Scientist: The target is the bacterial very short patch repair endonuclease, an enzyme of DNA mismatch repair.

Its sequence is: MDTVDQQTRSNIMSRVKSKNTSPELKFRKGLFARGFRYLLHGKLPGKPDLVFPQYKSVIFVNGCFWHGHDCPRFRIPSSNVDYWKAKFERNMANDKRNHEALRSLGWRVLVVWECTLTTKKISASIDQAEEWLVSADIHL

The starting design, a 66-residue minibinder, is: GEELFDRLIKRKEEIEKQGLLEYAEILENIIDAMAANGPYADLSEEQLEAAEQVFALADRKIRQRQ

A model of the two together, with the target as the first chain:
Amino acid sequence: MDTVDQQTRSNIMSRVKSKNTSPELKFRKGLFARGFRYLLHGKLPGKPDLVFPQYKSVIFVNGCFWHGHDCPRFRIPSSNVDYWKAKFERNMANDKRNHEALRSLGWRVLVVWECTLTTKKISASIDQAEEWLVSADIHL
Amino acid sequence: GEELFDRLIKRKEEIEKQGLLEYAEILENIIDAMAANGPYADLSEEQLEAAEQVFALADRKIRQRQ
Repeated sequence: MDTVDQQTRSNIMSRVKSKNTSPELKFRKGLFARGFRYLLHGKLPGKPDLVFPQYKSVIFVNGCFWHGHDCPRFRIPSSNVDYWKAKFERNMANDKRNHEALRSLGWRVLVVWECTLTTKKISASIDQAEEWLVSADIHL
Repeated sequence: GEELFDRLIKRKEEIEKQGLLEYAEILENIIDAMAANGPYADLSEEQLEAAEQVFALADRKIRQRQ
């Protein structure tokens, strides 16, 4: 039998899932401290990291490597280059599709890159996200 | 590091060549989860154990074909 039984597959995948990253945690705690309330891991296209129903807005906190951000943290590995390039192209295409789907459903989308969430930069990034969020609520 | 990812990718490709496509898919998902934090991220013992389990299951299937 060339398949994996469903229970074994489920067990394996539950053990490999990434946990919330430290930069993401620091970022969302900063917004929470400023009075913003959000849902985690909503059932929306792309499963945004933060969902703000009050502002009809979502925020993705993206790892620079995995999502191909043009910054010093993004470096294609020195081996298996074609494998990694195909993976990044697929990930970026998926991101574009998910963001477009979200916008077609009326959601505003912000991407926050983890390279902007260092100890030195995180305060400014939280300020920018706050300004962006409240800009949507101009008629309420 | 990169060396661990190189081994995982090589093993996934070997498993694909054997026609064990569901096993290769699971390995690709494991590689994706490990790579989410970058190619140099520290790997959890749970992620490594999951990869070893898939290798053992695939090796068993290959032996069963002989």

Where does it sit?

Colleague: Its three helices span two target patches: the N-terminal stretch from M1 to V16, and an aromatic region around W66, Y83 and W84. All the structures and binding outcomes here are computed, and none is a measurement.

Scientist: Would F5M+E25R be a step backward for this binder?

Colleague: Yes, predicted binding worsens. In helix 1, methionine rests against target W84 as phenylalanine does. In helix 2, though, arginine replaces a salt bridge to target R9 with a nearby like charge, and that repulsion is the likelier cause.

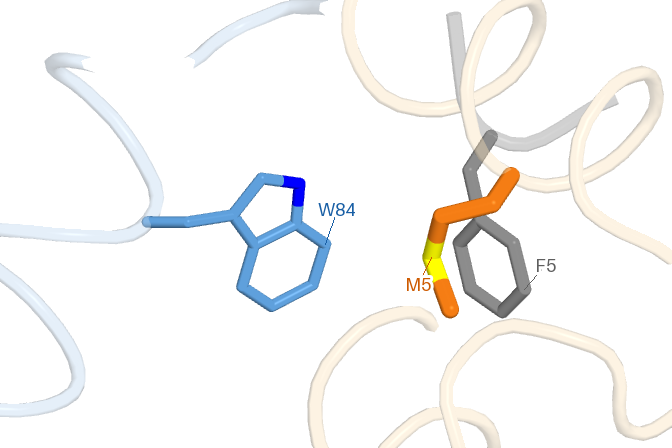
F5M beside target W84, with the old side chain gray, the new one orange and target residues blue. These views use one predicted model apiece and draw its polar contacts as dashes; the description keeps to bonds found in a majority of the models.

Scientist: Is F5K+E22V an improvement over the starting design?

Colleague: No, it's a predicted step backward. Lysine still reaches target W84, but valine in helix 2 gives up E22's salt bridge to target R9 and its hydrogen bond to the target's V4 backbone. Losing those polar links may matter.

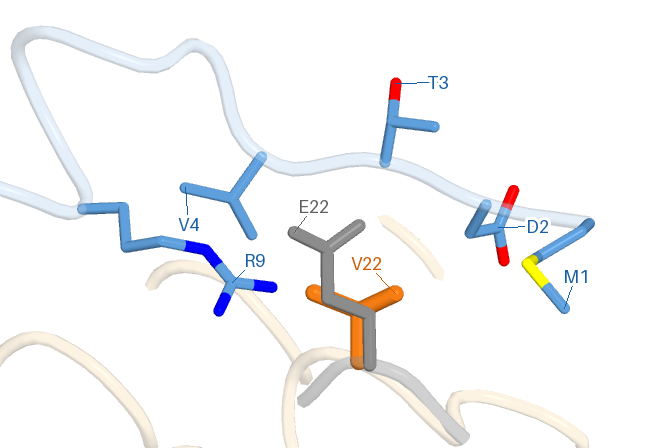
E22V with target M1 to V4 and R9.

Scientist: Is I26L+E46R expected to keep, gain or lose binding?

Colleague: Likely to gain, so both substitutions carry forward. In helix 2, isoleucine meets target V4 and R9, while leucine, branching farther out, also reaches I12 and M13. In helix 3, arginine lies along target R15, which glutamate only grazes. Fuller packing plausibly helps, though either substitution could be responsible.

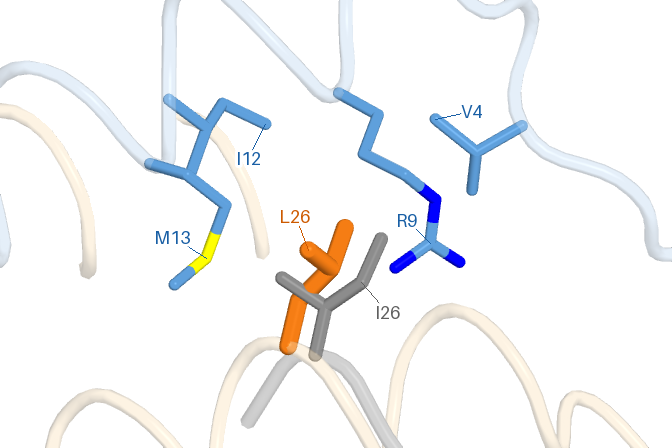
I26L among target V4, R9, I12 and M13.

Scientist: I only have budget for variants that improve binding. Does K12F+Q53M qualify?

Colleague: It doesn't; computed binding goes down. In helix 1, lysine hardly reaches target Y83, whereas phenylalanine meets target W66, W84 and K87. In helix 3, methionine stays on target I12 and adds T8, but drops the hydrogen bond to R15. The pose also changes, making blame hard to assign.

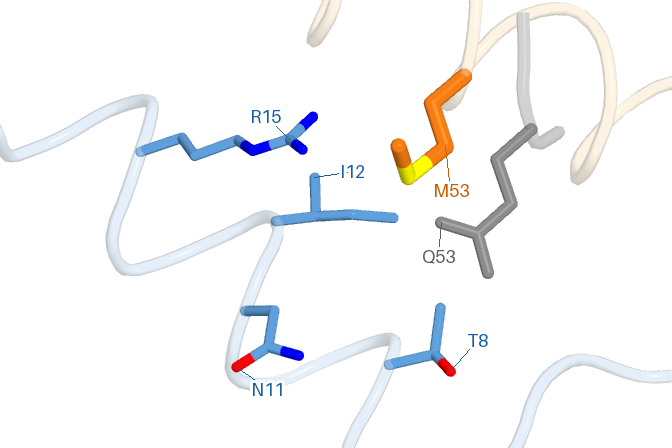
Q53M near target T8, N11, I12 and R15.

Scientist: Would E2D+R46F+V54I set the binder back?

Colleague: Yes, it's modelled to bind less well. Residues 46 and 54 keep their target partners, R15 and I12. At the start of helix 1, aspartate loses E2's contact with target P77 and hydrogen bond to S78, perhaps because it is too short.

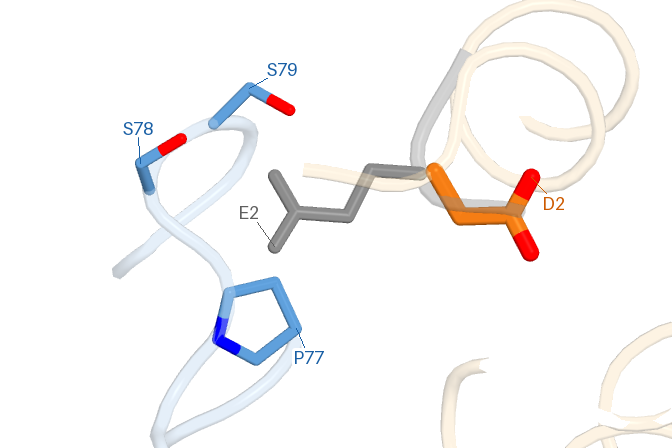
E2D beside target P77, S78 and S79.

Scientist: Does D6K+I9A improve on the best design so far?

Colleague: No, it's a large predicted step backward, and the binder has no reliable placement. In helix 1, D6 hydrogen-bonds to target S79 and N80, while I9 nestles against target N80, Y83 and W84. Reversing a charge and shrinking a hydrophobic side chain may undermine that helix's grip.

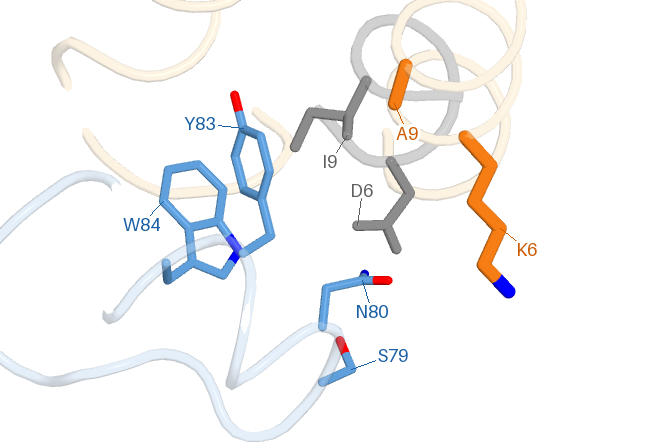
I9A and D6K with target S79, N80, Y83 and W84.

Scientist: Should F5V+Y23R+I31Y keep, gain or lose binding?

Colleague: Likely to lose a great deal, with the pose left uncertain. Beforehand, F5 leans on target W84, Y23 touches target V4 and hydrogen-bonds to the T3 backbone, and I31 skims target Y83 and W84. Size or charge changes at all three positions, so none can be singled out.

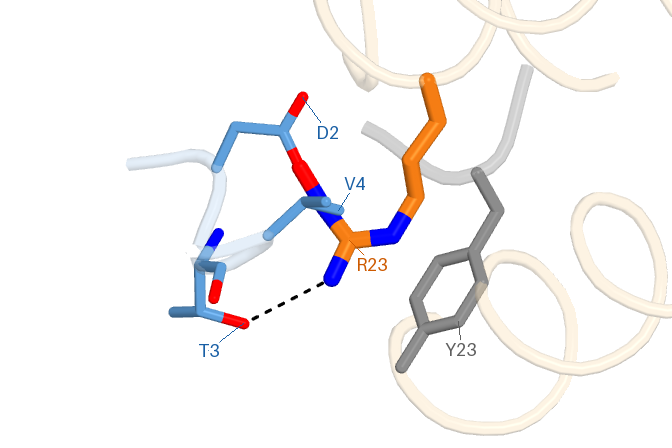
Y23R next to target D2, T3 and V4.

Scientist: Does D6S+R46S earn a place in my budget?

Colleague: It doesn't; predicted binding falls. Serine 6 preserves the hydrogen bonds to target S79 and N80, and serine 46 still touches target R15, even adding a hydrogen bond to its backbone. The contacts don't explain this loss.

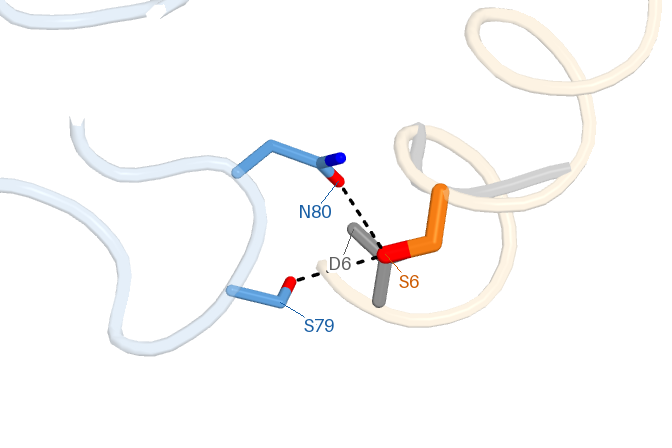
D6S beside target S79 and N80.

Scientist: Would L26F+A35N be a step backward?

Colleague: Yes, predicted binding worsens sharply, and no dependable pose emerges. L26 fits among target V4, R9, I12 and M13, where a ring may be too bulky. Further along helix 2, A35 faces target F65, W66 and W84, a greasy setting that may suit asparagine poorly.

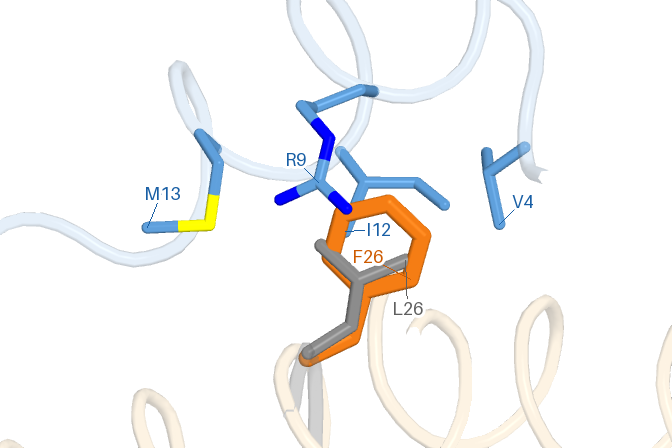
L26F laid onto the earlier design's pose, with target V4, R9, I12 and M13.

Scientist: Is K12F+K17Q+A35L better than the best design so far?

Colleague: Yes, a predicted improvement, and all three carry forward. Phenylalanine replaces lysine's faint contact with packing against target W66, W84 and K87. Glutamine reaches target Y83, where K17 has no lasting partner. Leucine keeps only target F65 of alanine's aromatic neighbours, but its backbone hydrogen-bonds to target R73. Binder F5 and I9 now meet target F65 too.

Better coverage of the aromatic patch may explain it. Since K12F also appears in a losing variant, its value seems to depend on its companions.

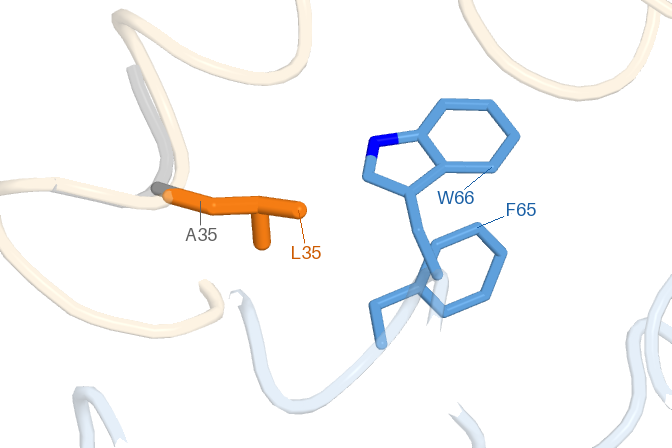
A35L with target F65 and W66, the old binder laid onto the new pose.

Scientist: What is expected of E28L+I31M: keeping, gaining or losing binding?

Colleague: Likely losing. Both original helix 2 residues touch target W66. Leucine maintains that contact, but methionine doesn't, and binder E13 loses its hold on target N80. Less support around the tryptophan may contribute.

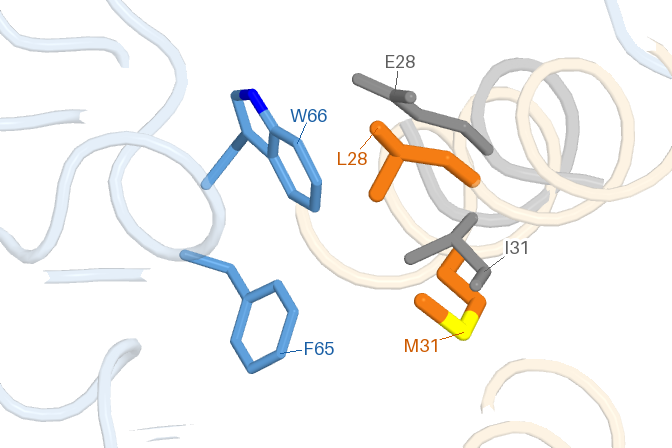
E28L and I31M near target F65 and W66.

Scientist: Does E13D+D32R+L57A qualify for my budget?

Colleague: It doesn't; computed binding drops steeply, with no trustworthy pose. E13 in helix 1 hydrogen-bonds to target S79 and N80, D32 in helix 2 does so to target W66, and L57 in helix 3 just brushes target T8 and I12. Arginine can't accept a hydrogen bond as aspartate does, which makes D32R one suspect.

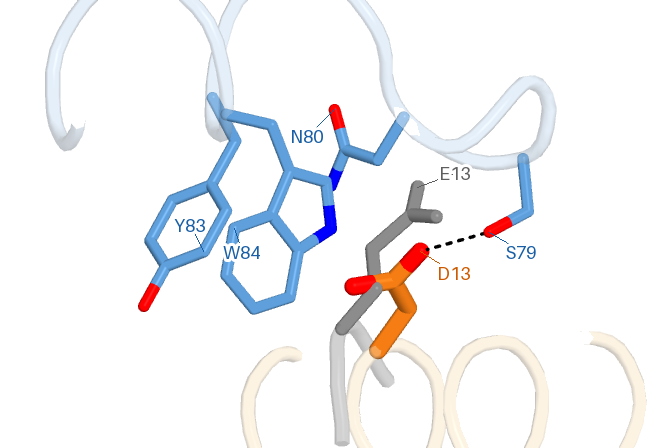
E13D with target S79, N80, Y83 and W84.

Scientist: Would E13A+R46D+R65Q be a step backward?

Colleague: No, the prediction is more like standing still, so it isn't kept. Alanine sheds E13's hydrogen bonds yet still sits against target N80, Y83 and W84. Aspartate stays on target R15, and glutamine loses the salt bridge from helix 3 to target D2. Those polar links seem dispensable, unless new contacts, such as binder E16 with target Y83, compensate.

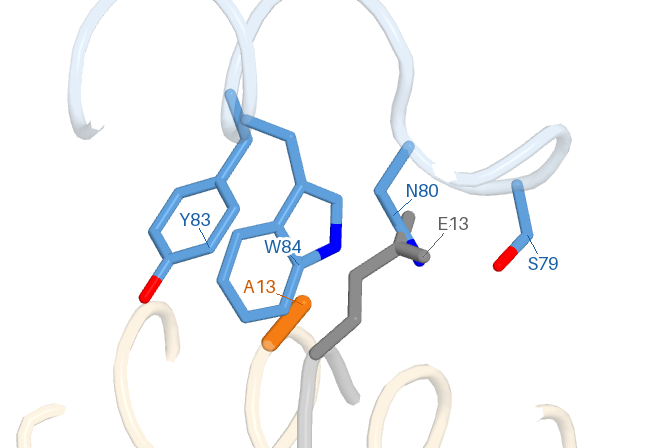
E13A against target S79, N80, Y83 and W84.

Scientist: Is F12S+E22M an improvement over the best design so far?

Colleague: No, it's modelled as a step backward. Serine abandons F12's contacts with target W66, W84 and K87. Methionine still touches target T3 but, like valine earlier, loses the hydrogen bond to the V4 backbone. Either loss could account for it.

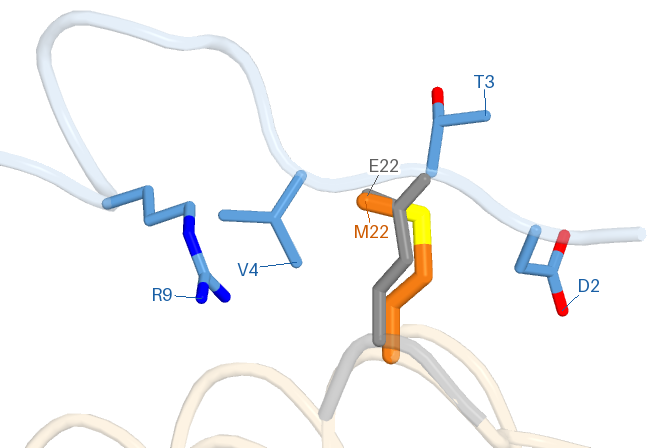
E22M near target D2, T3, V4 and R9.

Scientist: Is E2M+Q53H+V54Q expected to keep, gain or lose binding?

Colleague: Likely to lose heavily. Methionine removes the salt bridge E2 now makes with target R75. Histidine stays on target I12 without the hydrogen bond to R15, and polar glutamine scarcely reaches I12, which valine packs against. Binder L20 and E22 also let go of the target's N-terminus, suggesting the interface loosens widely.

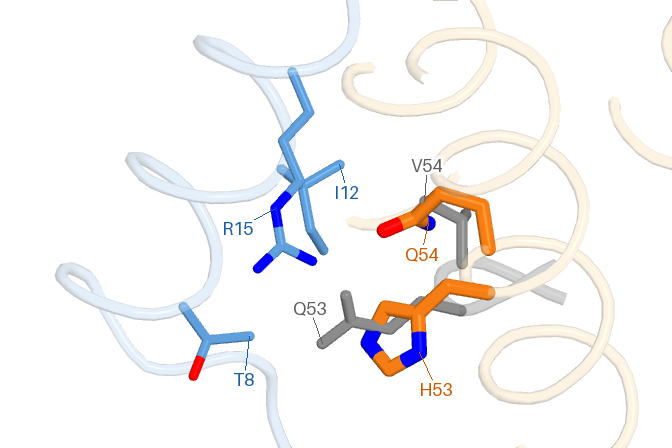
Q53H and V54Q with target T8, I12 and R15.

Scientist: On my budget, does E2I+Y23L+A36F qualify?

Colleague: It doesn't; predicted binding is flat. Isoleucine also forfeits the salt bridge to target R75, so that link alone probably isn't decisive. Leucine keeps target V4 but not the hydrogen bond to the T3 backbone. Phenylalanine in helix 2 adds target S22 to alanine's contact with P23, possibly offsetting the losses.

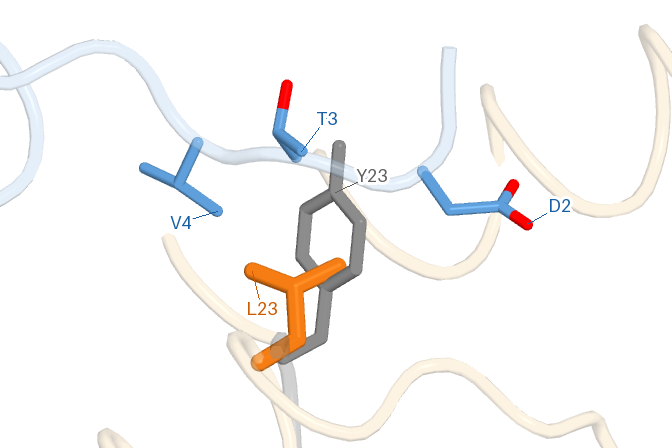
Y23L beside target D2, T3 and V4.

Scientist: Would I9M+E13A set the binder back?

Colleague: No, it's a predicted step forward, and both are kept. Methionine touches target F65, P77 and W84, just as isoleucine does. Alanine again gives up hydrogen bonds while retaining its packing. Binder F5 gains target P77, and binder D6 hydrogen-bonds to target S78. A flexible side chain beside a small one may let helix 1 settle better, though neither is tried alone.

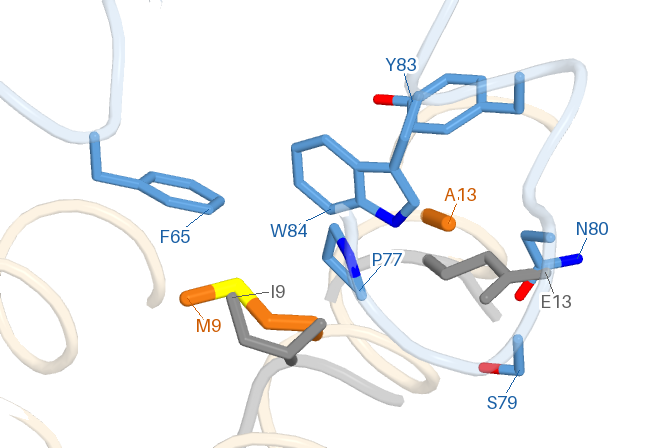
E13A and I9M with target F65, P77, S79, N80, Y83 and W84.

Scientist: Does Y23E+N29F+Q53M improve on the best design so far?

Colleague: No, it's computed to be on par, and isn't adopted. Glutamate and phenylalanine keep their predecessors' contacts with target V4 and M13, respectively. Methionine stays on target I12 and swaps the hydrogen bond to R15 for packing, so that bond seems replaceable here.

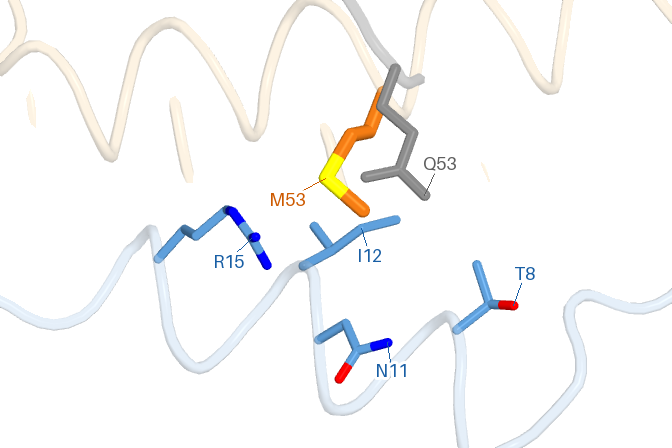
Q53M alongside target T8, N11, I12 and R15.

Scientist: Which design is best overall?

Colleague: The one carrying I9M+K12F+E13A+K17Q+I26L+A35L+E46R. It is predicted to bind far better than the start, with a confidently modelled interface.

Its sequence is: GEELFDRLMKRFAEIEQQGLLEYAELLENIIDAMLANGPYADLSERQLEAAEQVFALADRKIRQRQ

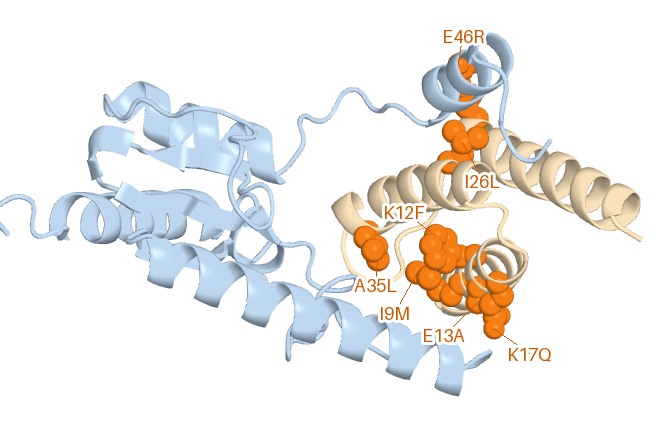
The final complex, with the target pale blue, the binder pale orange and side chains differing from the start as orange spheres.

Scientist: So what does this target want from a binder?

Colleague: The predictions favor hydrophobic coverage of both patches. Over target F65, W66 and W84, that means phenylalanine at binder positions 5 and 12, methionine at 9, isoleucine at 31 and leucine at 35, with room for alanine at 13. Along target V4 to V16, it means leucine at 26 and valine at 54.

Around those, they favor acidic binder residues: D6 by target R75 and S78, E22 at the target's V4 backbone, E25 facing target R9 and D32 at target W66. Binder positions 23, 29, 46 and 53 tolerate some alternatives.

They disfavor variants with positive charge at 6, 25 or 32, tiny residues at 9 or 12, a ring at 26, or polar side chains at 35 or 54. Since every variant combines substitutions, each of these preferences remains an inference.